# Minibinder mutations against an IrrE N-terminal-like domain-containing protein

The target is an IrrE N-terminal-like domain-containing protein from Thermogemmatispora.

Target sequence: MLLSALAPGDQPPAHTRSLSAVSPERDLPPCLDYIWQTYFGDIPRVNEVQIAYCQPWKRRLGLIRLAEESGITFIGINALLQHELVPEYVLLITIAHELAHYAHGFGSPLPRRYRHPHAHNVVNHELDQRGLHEERRLCDEWIDKQWFAFYDMIQQSGWIEARVRHLAHSSSAGLAGSELTNQATD

Starting binder: MKLTETDKVFILDMAFELIRQGTIPEEMVRLIFRYARENDSDGLIALLIKYGFLDAEGEEEYEY

This is the structural model for those sequences.
């Protein structure tokens, strides 16, 4: 509403990007690249980093792990964060939170900077110093006030069931495409 | 903690997304397809844990 009824100065410049502009369907790899370049440009990507939506967790928004055998960092994101009712800044901050862990040496090959990854507010301080304080504040407020109501609404709406049917269809198409490769190359 | 049947569907989709990105080991690709075809959710979960894409107990810090 406010943005659609703009006064001078309320609309961001045309060169200001958002996650919607980078990936309107919230595809995670473009979102990760944008956030890393924009807010974490000083942090080197020193290994292979992969990101994907995971389960629709009730009490977890994201995770980061370093697979010691492969040397790959995996960032997992709650599947519900692709839902249009989840504000864009929640997805932004969830990914940036995991990149703060990466920068601190948790879930990454970078040197550990702290004894524990969730030691008193170190991630919040990192995000604030990188210019994400307002987005973090909005994200914290939305999660505090809206997340569980949103989660309950999703459980009642049939969204999970419709998503499961969609994913089963996509998986069947993927399996059909793989049949010749598995039989011919093994 | 036990994964629900709904969780398993989302985990399989995650695995196929990793395949679509083309960045995981070829052995892992072959096994994902085999476990999915055989409806072997336990095998798929164990594979993903082995390669670091799942944690049996959720040991990393997160925000919710």
């Amino acid at each position: 509403m406010l943005l659609s009824a703009l006064a001078p100065g309320d609309q961001p410049p045309a060169h200001t990007r958002s996650l919607s502009a980078v990936s309107p369907e919230r595809d995670l790899p473009p979102c990760l690249d944008y956030i890393w370049q924009t807010y974490f440009g000083d942090i080197p990507r020193v290994n292979e980093v992969q990101i994907a939506y995971c389960q629709p967790w009730k009490r977890r928004l994201g995770l980061i792990r370093l697979a010691e055998e492969s040397g790959i960092t995996f960032i997992g994101i709650n599947a519900l964060l692709q839902h249009e009712l989840v504000p864009e800044y929640v997805l932004l901050i969830t990914i940036a939170h995991e990149l703060a862990h990466y920068a601190h040496g948790f879930g990454s090959p970078l040197p550990r900077r702290y004894r524990h990854p969730h030691a008193h507010n170190v991630v919040n301080h990192e995000l604030d110093q990188r210019g994400l304080h307002e987005e973090r504040r909005l994200c914290d407020e939305w999660i505090d006030k809206q997340w569980f109501a949103f989660y309950d609404m999703i459980q009642q709406s049939g969204w999970i069931e419709a998503r499961v049917r969609h994913l089963a269809h996509s998986s069947s198409a993927g399996l059909a495409g793989s049949e010749l490769t598995n039989q011919a190359t093994d | 903690m036990k994964l629900t049947e709904t969780d398993k569907v989302f985990i399989l989709d995650m695995a196929f997304e990793l395949i679509r990105q083309g960045t995981i080991p070829e052995e892992m690709v072959r096994l994902i397809f085999r476990y999915a075809r055989e409806n072997d959710s336990d095998g798929l979960i164990a594979l993903l844990i082995k390669y670091g894409f799942l944690d049996a107990e959720g040991e990393e810090e997160y925000e919710y």

All structures and binding effects described here are predicted by computation, and none has been measured.

## 1. E59Q

What does E59Q do in a loop of the binder?

Computed binding stays about level, and the starting design remains the parent sequence. Neither glutamate nor glutamine makes a lasting target contact here, so the charge appears to matter little.

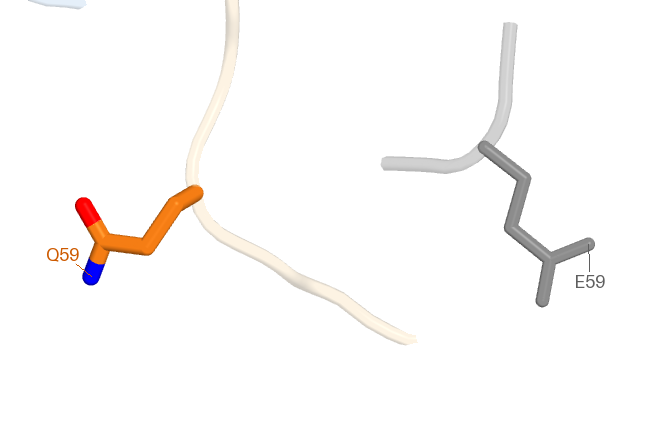
E59Q, with the old binder overlaid on the new pose, the old side chain gray and the new orange; target residues, blue in other close-ups, are too distant to draw. Throughout, dashed lines are the polar contacts of just the one model drawn; some don't hold up in repeat predictions, and the text doesn't count them.

## 2. E61T

How does E61T, further along that loop, fare?

It ranks far worse and is dropped. Binder E61 has no consistent target partner, and the mutant cannot be placed reliably, so the contacts leave this loss unexplained.

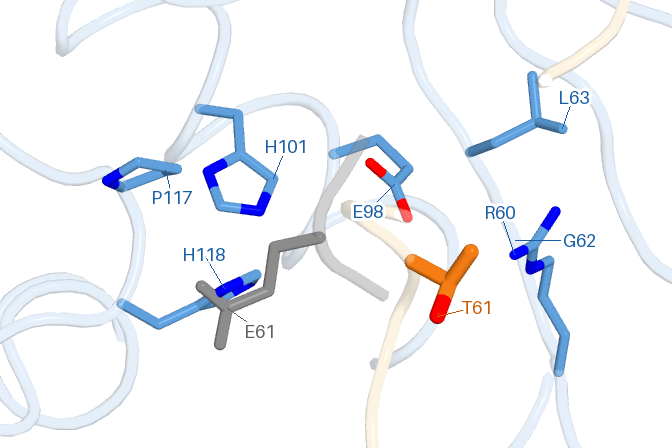
E61T beside target R60, E98, H101 and H118.

## 3. L54S

What happens when L54S puts a small polar residue in the binder's loop?

Computed binding goes down sharply, so leucine stays. Binder L54 only grazes target Q55 and R65, and the mutant's pose is uncertain. Leucine may help shape the loop, though these light contacts cannot establish that.

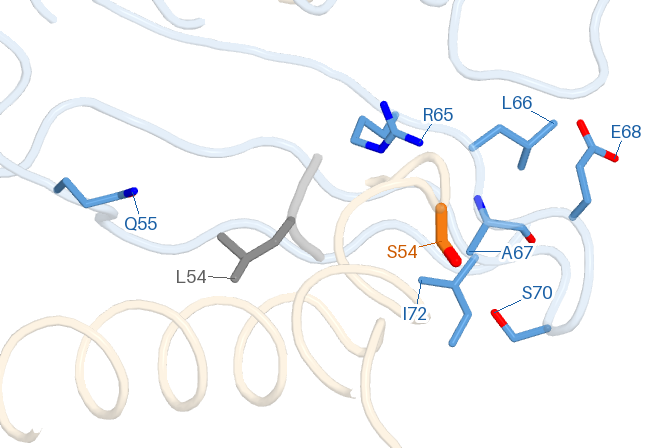
L54S overlaid on the earlier pose, near target Q55, R65 and A67.

## 4. F10M

How does F10M in the binder's first helix compare with the parent sequence?

It is predicted to weaken binding and is discarded. Binder F10 nestles among target Q55, P56, A79, R163 and L167. The mutant has no dependable pose, but flexible methionine plausibly fills this site less well than a flat ring.

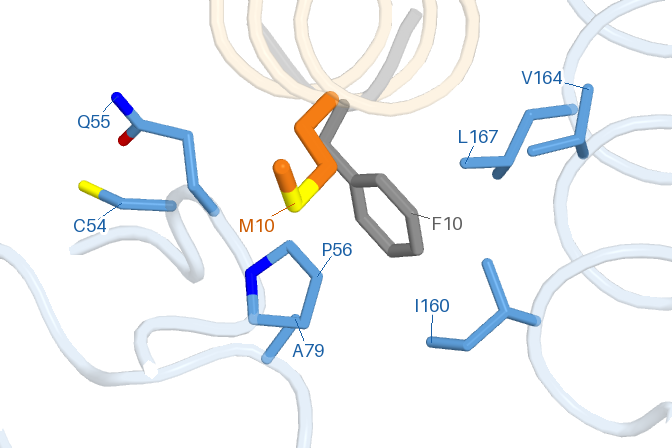
F10M overlaid on the earlier pose, among target Q55, P56, A79 and L167.

## 5. D55P

What follows when D55P exchanges a loop aspartate for proline?

The mutant ranks better and becomes the parent sequence. Binder D55 rests against target R65 and forms a salt bridge with it, while P55 keeps only the packing. Proline restricts the backbone and may steady the loop enough to outweigh the lost charge pair.

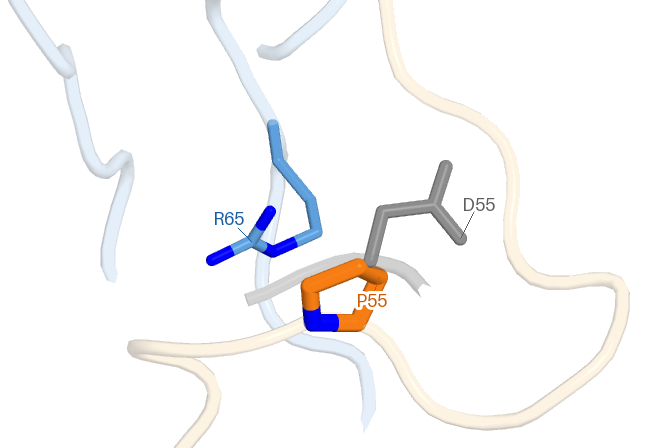
D55P next to target R65.

## 6. F33S

What is the effect of F33S in the binder's second helix?

Computed binding goes down, and phenylalanine is retained. Binder F33 lies against target L175, whereas the mutant's placement is unclear. Serine is probably too small and polar to replace that hydrophobic contact.

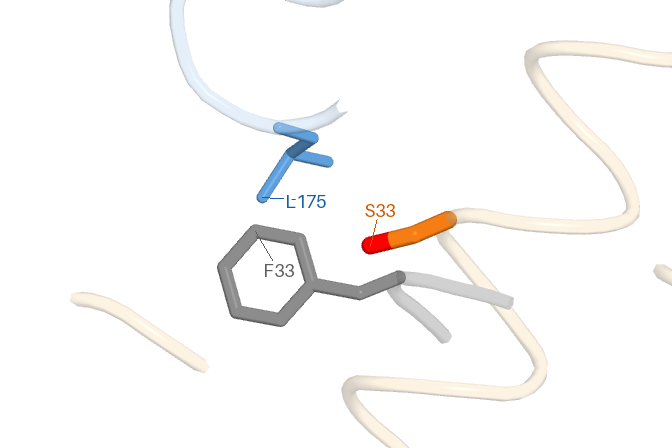
F33S next to target L175.

## 7. E17Q

Does removing a charge from the first helix with E17Q matter?

It is predicted to strengthen binding greatly and joins the parent sequence. Binder E17 sits near target D27, another negative charge. Q17 instead packs against target A52 and Y53 and hydrogen-bonds to the Y53 backbone. The neutral amide likely both relieves repulsion and supplies a donor that glutamate lacks.

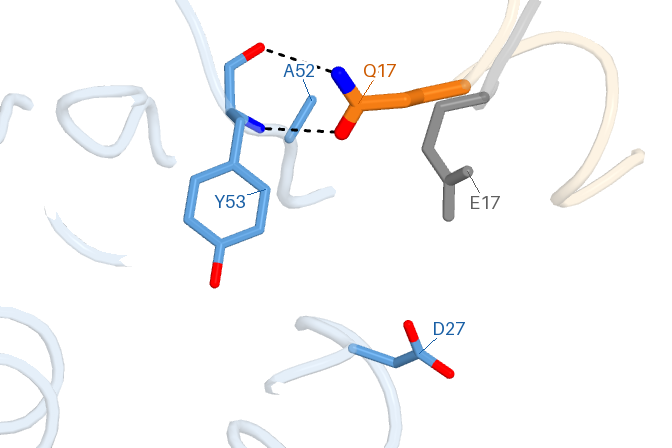
E17Q with target D27, A52 and Y53.

## 8. Y62V

How does the binder's strand respond to Y62V?

The ranking hardly moves, so tyrosine stays. Both side chains contact target I64 and H101, and V62 also pairs its backbone with I64. Target R65 gains a hydrogen bond from the binder's L54 backbone and a salt bridge from binder E61. These additions may offset losing the ring.

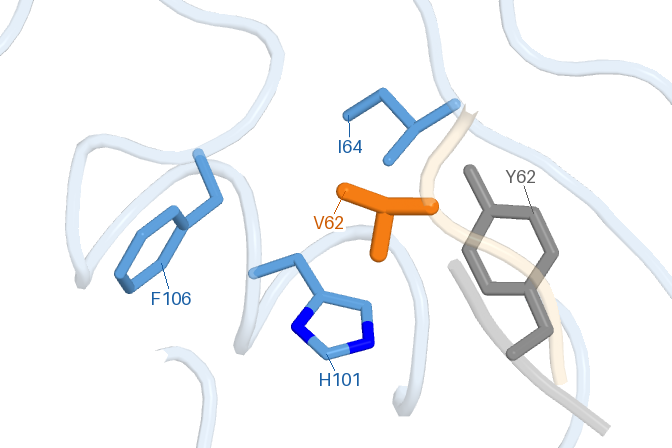
Y62V, with the old binder overlaid on the new pose, near target I64, H101 and F106.

## 9. Q17R

What does a positive charge in the first helix do, introduced by Q17R?

The variant ranks worse, and Q17 is kept. Arginine still touches target Y53 and now hydrogen-bonds to Q82, but loses the A52 contact and the Y53 backbone bond, and approaches the target's positive R163. Other contacts shift too, including a new salt bridge from binder D13 to R163. With target charges of both signs nearby, a neutral amide seems to suit this position best.

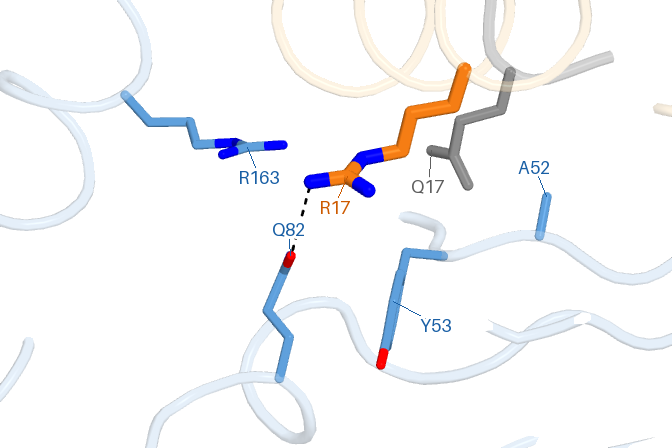
Q17R with target A52, Y53, Q82 and R163.

## 10. G52W

What comes of G52W, which replaces a loop glycine with tryptophan?

Computed binding falls steeply, and the mutation is rejected. Binder G52 brushes target R65, A67 and F74, while the mutant yields no trustworthy pose. Tryptophan may crowd this spot, or the loop may need backbone angles that favor glycine.

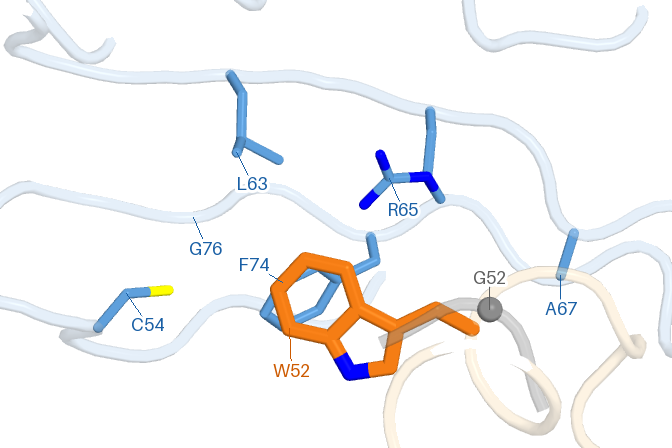
G52W overlaid on the earlier pose, near target R65, A67 and F74.

## 11. D7T+V9Y

How does the first-helix pair D7T+V9Y rank?

It ranks worse, so neither mutation is kept. Binder position 7 contacts target Q55 either way. Position 9 holds on to target V164 but trades L167 for A168. Tyrosine may be too bulky against that helix, although the two effects cannot be separated.

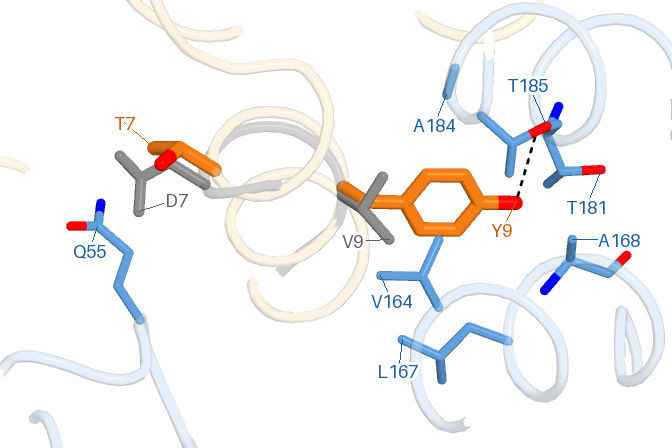
D7T+V9Y with target Q55, V164, L167 and A168.

## 12. F10I

What does a branched side chain do in the first helix, as in F10I?

It is predicted to weaken binding severely, and F10 stays. Isoleucine retains target Q55 but loses P56, A79, R163 and L167. Nearby, binder I11 leaves Q55 and binder V9 picks up target A168. Together with F10M, this suggests that the site needs the ring's reach and shape as well as hydrophobicity.

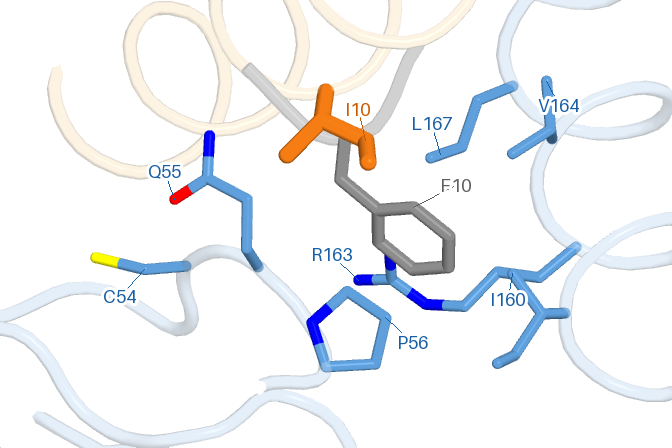
F10I among target Q55, P56, R163 and L167.

## 13. E38H+Y62S

What results from E38H+Y62S, in the second helix and the strand?

Computed binding is essentially unchanged, and the parent sequence stands. Binder position 38 has no stable target contact in either form. S62 gives up packing against target I64 and H101, while its backbone hydrogen-bonds to target R60. Contacts also rearrange around binder Q21, T23 and F53, perhaps compensating. Again the tyrosine ring looks dispensable in this background.

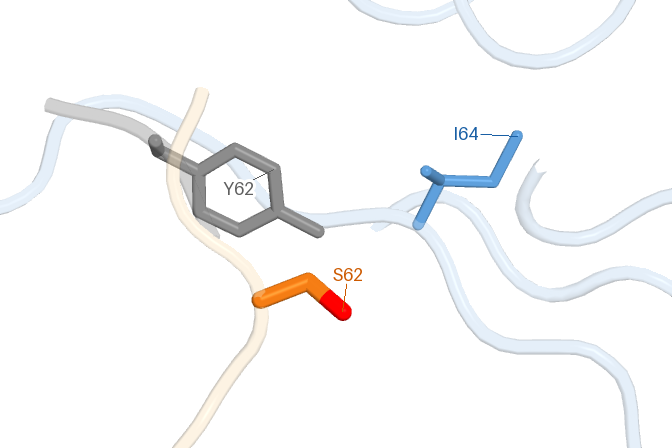
Y62S, with the old binder overlaid on the new pose, beside target I64.

## 14. L3Y+E59Q

How do the loop mutations L3Y+E59Q fare together?

Computed binding goes up, and both enter the parent sequence. Binder position 3 only skims target Q55 before and after. Where E59 lightly touches target R65, Q59 packs against it and hydrogen-bonds to the target's L66 backbone. Binder E61 gains a salt bridge to R65, while binder I11 loses Q55.

The contacts point toward Q59, but E59Q alone makes little difference to the earlier parent sequence in round 1, so neither mutation can claim the credit.

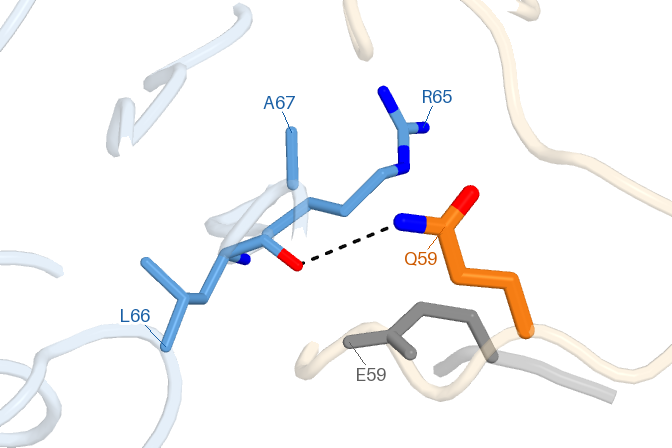
E59Q, with the old binder overlaid on the new pose, beside target R65, L66 and A67.

## 15. F53D+Y62R

What happens when F53D+Y62R turns two aromatic residues into charged ones?

The pair ranks far worse and is set aside. In the parent sequence, loop residue F53 lies against target Q50 and F74. Binder Y62 pairs its backbone with target I64, contacts I64, H101, F106, G107 and P117, and hydrogen-bonds to R112.

The mutant cannot be positioned with confidence. Aspartate may forfeit the packing against F74, and arginine may be repelled by R112, so either or both could be responsible.

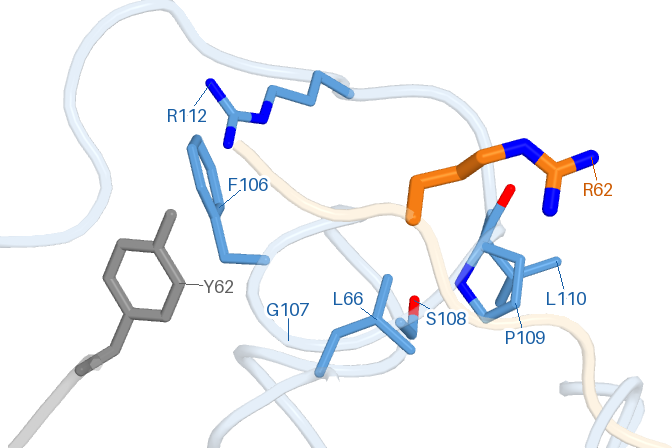
Y62R overlaid on the earlier pose, near target L66, F106, G107 and R112.

## What this target wants from a binder

The best design carries L3Y+E17Q+D55P+E59Q and ranks far better than the start.

Final binder: MKYTETDKVFILDMAFQLIRQGTIPEEMVRLIFRYARENDSDGLIALLIKYGFLPAEGQEEYEY

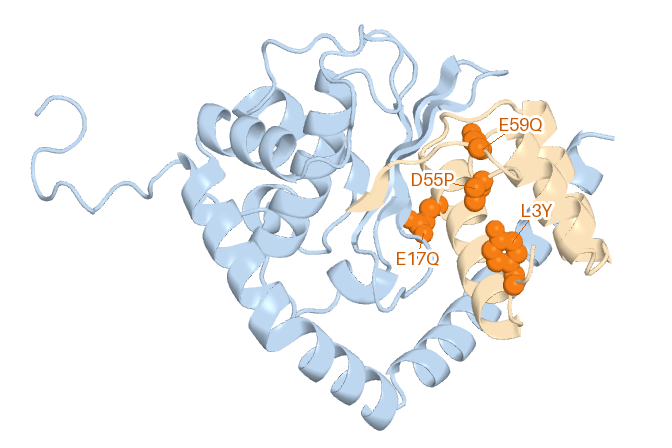
The final complex, with the target pale blue, the binder pale orange and side chains that differ from the start as orange spheres.

On the binder's helices, the predictions favor phenylalanine at 10, between target P56 and L167, a neutral amide at 17 for the target's Y53 backbone, and a large hydrophobic residue at 33. In the loop facing target R65, they favor glycine at 52, leucine at 54, proline at 55 and glutamate at 61, plus glutamine at 59 when accompanied by tyrosine at 3.

The binder's terminal strand pairs its backbone with target L61, G62 and I64 through binder Y62 and Y64. Position 62 tolerates smaller side chains, while 64 is untested.

The predictions disfavor either charge at 17, giving up the ring at 10 or 33, bulk at 52, and the combinations D7T+V9Y and F53D+Y62R.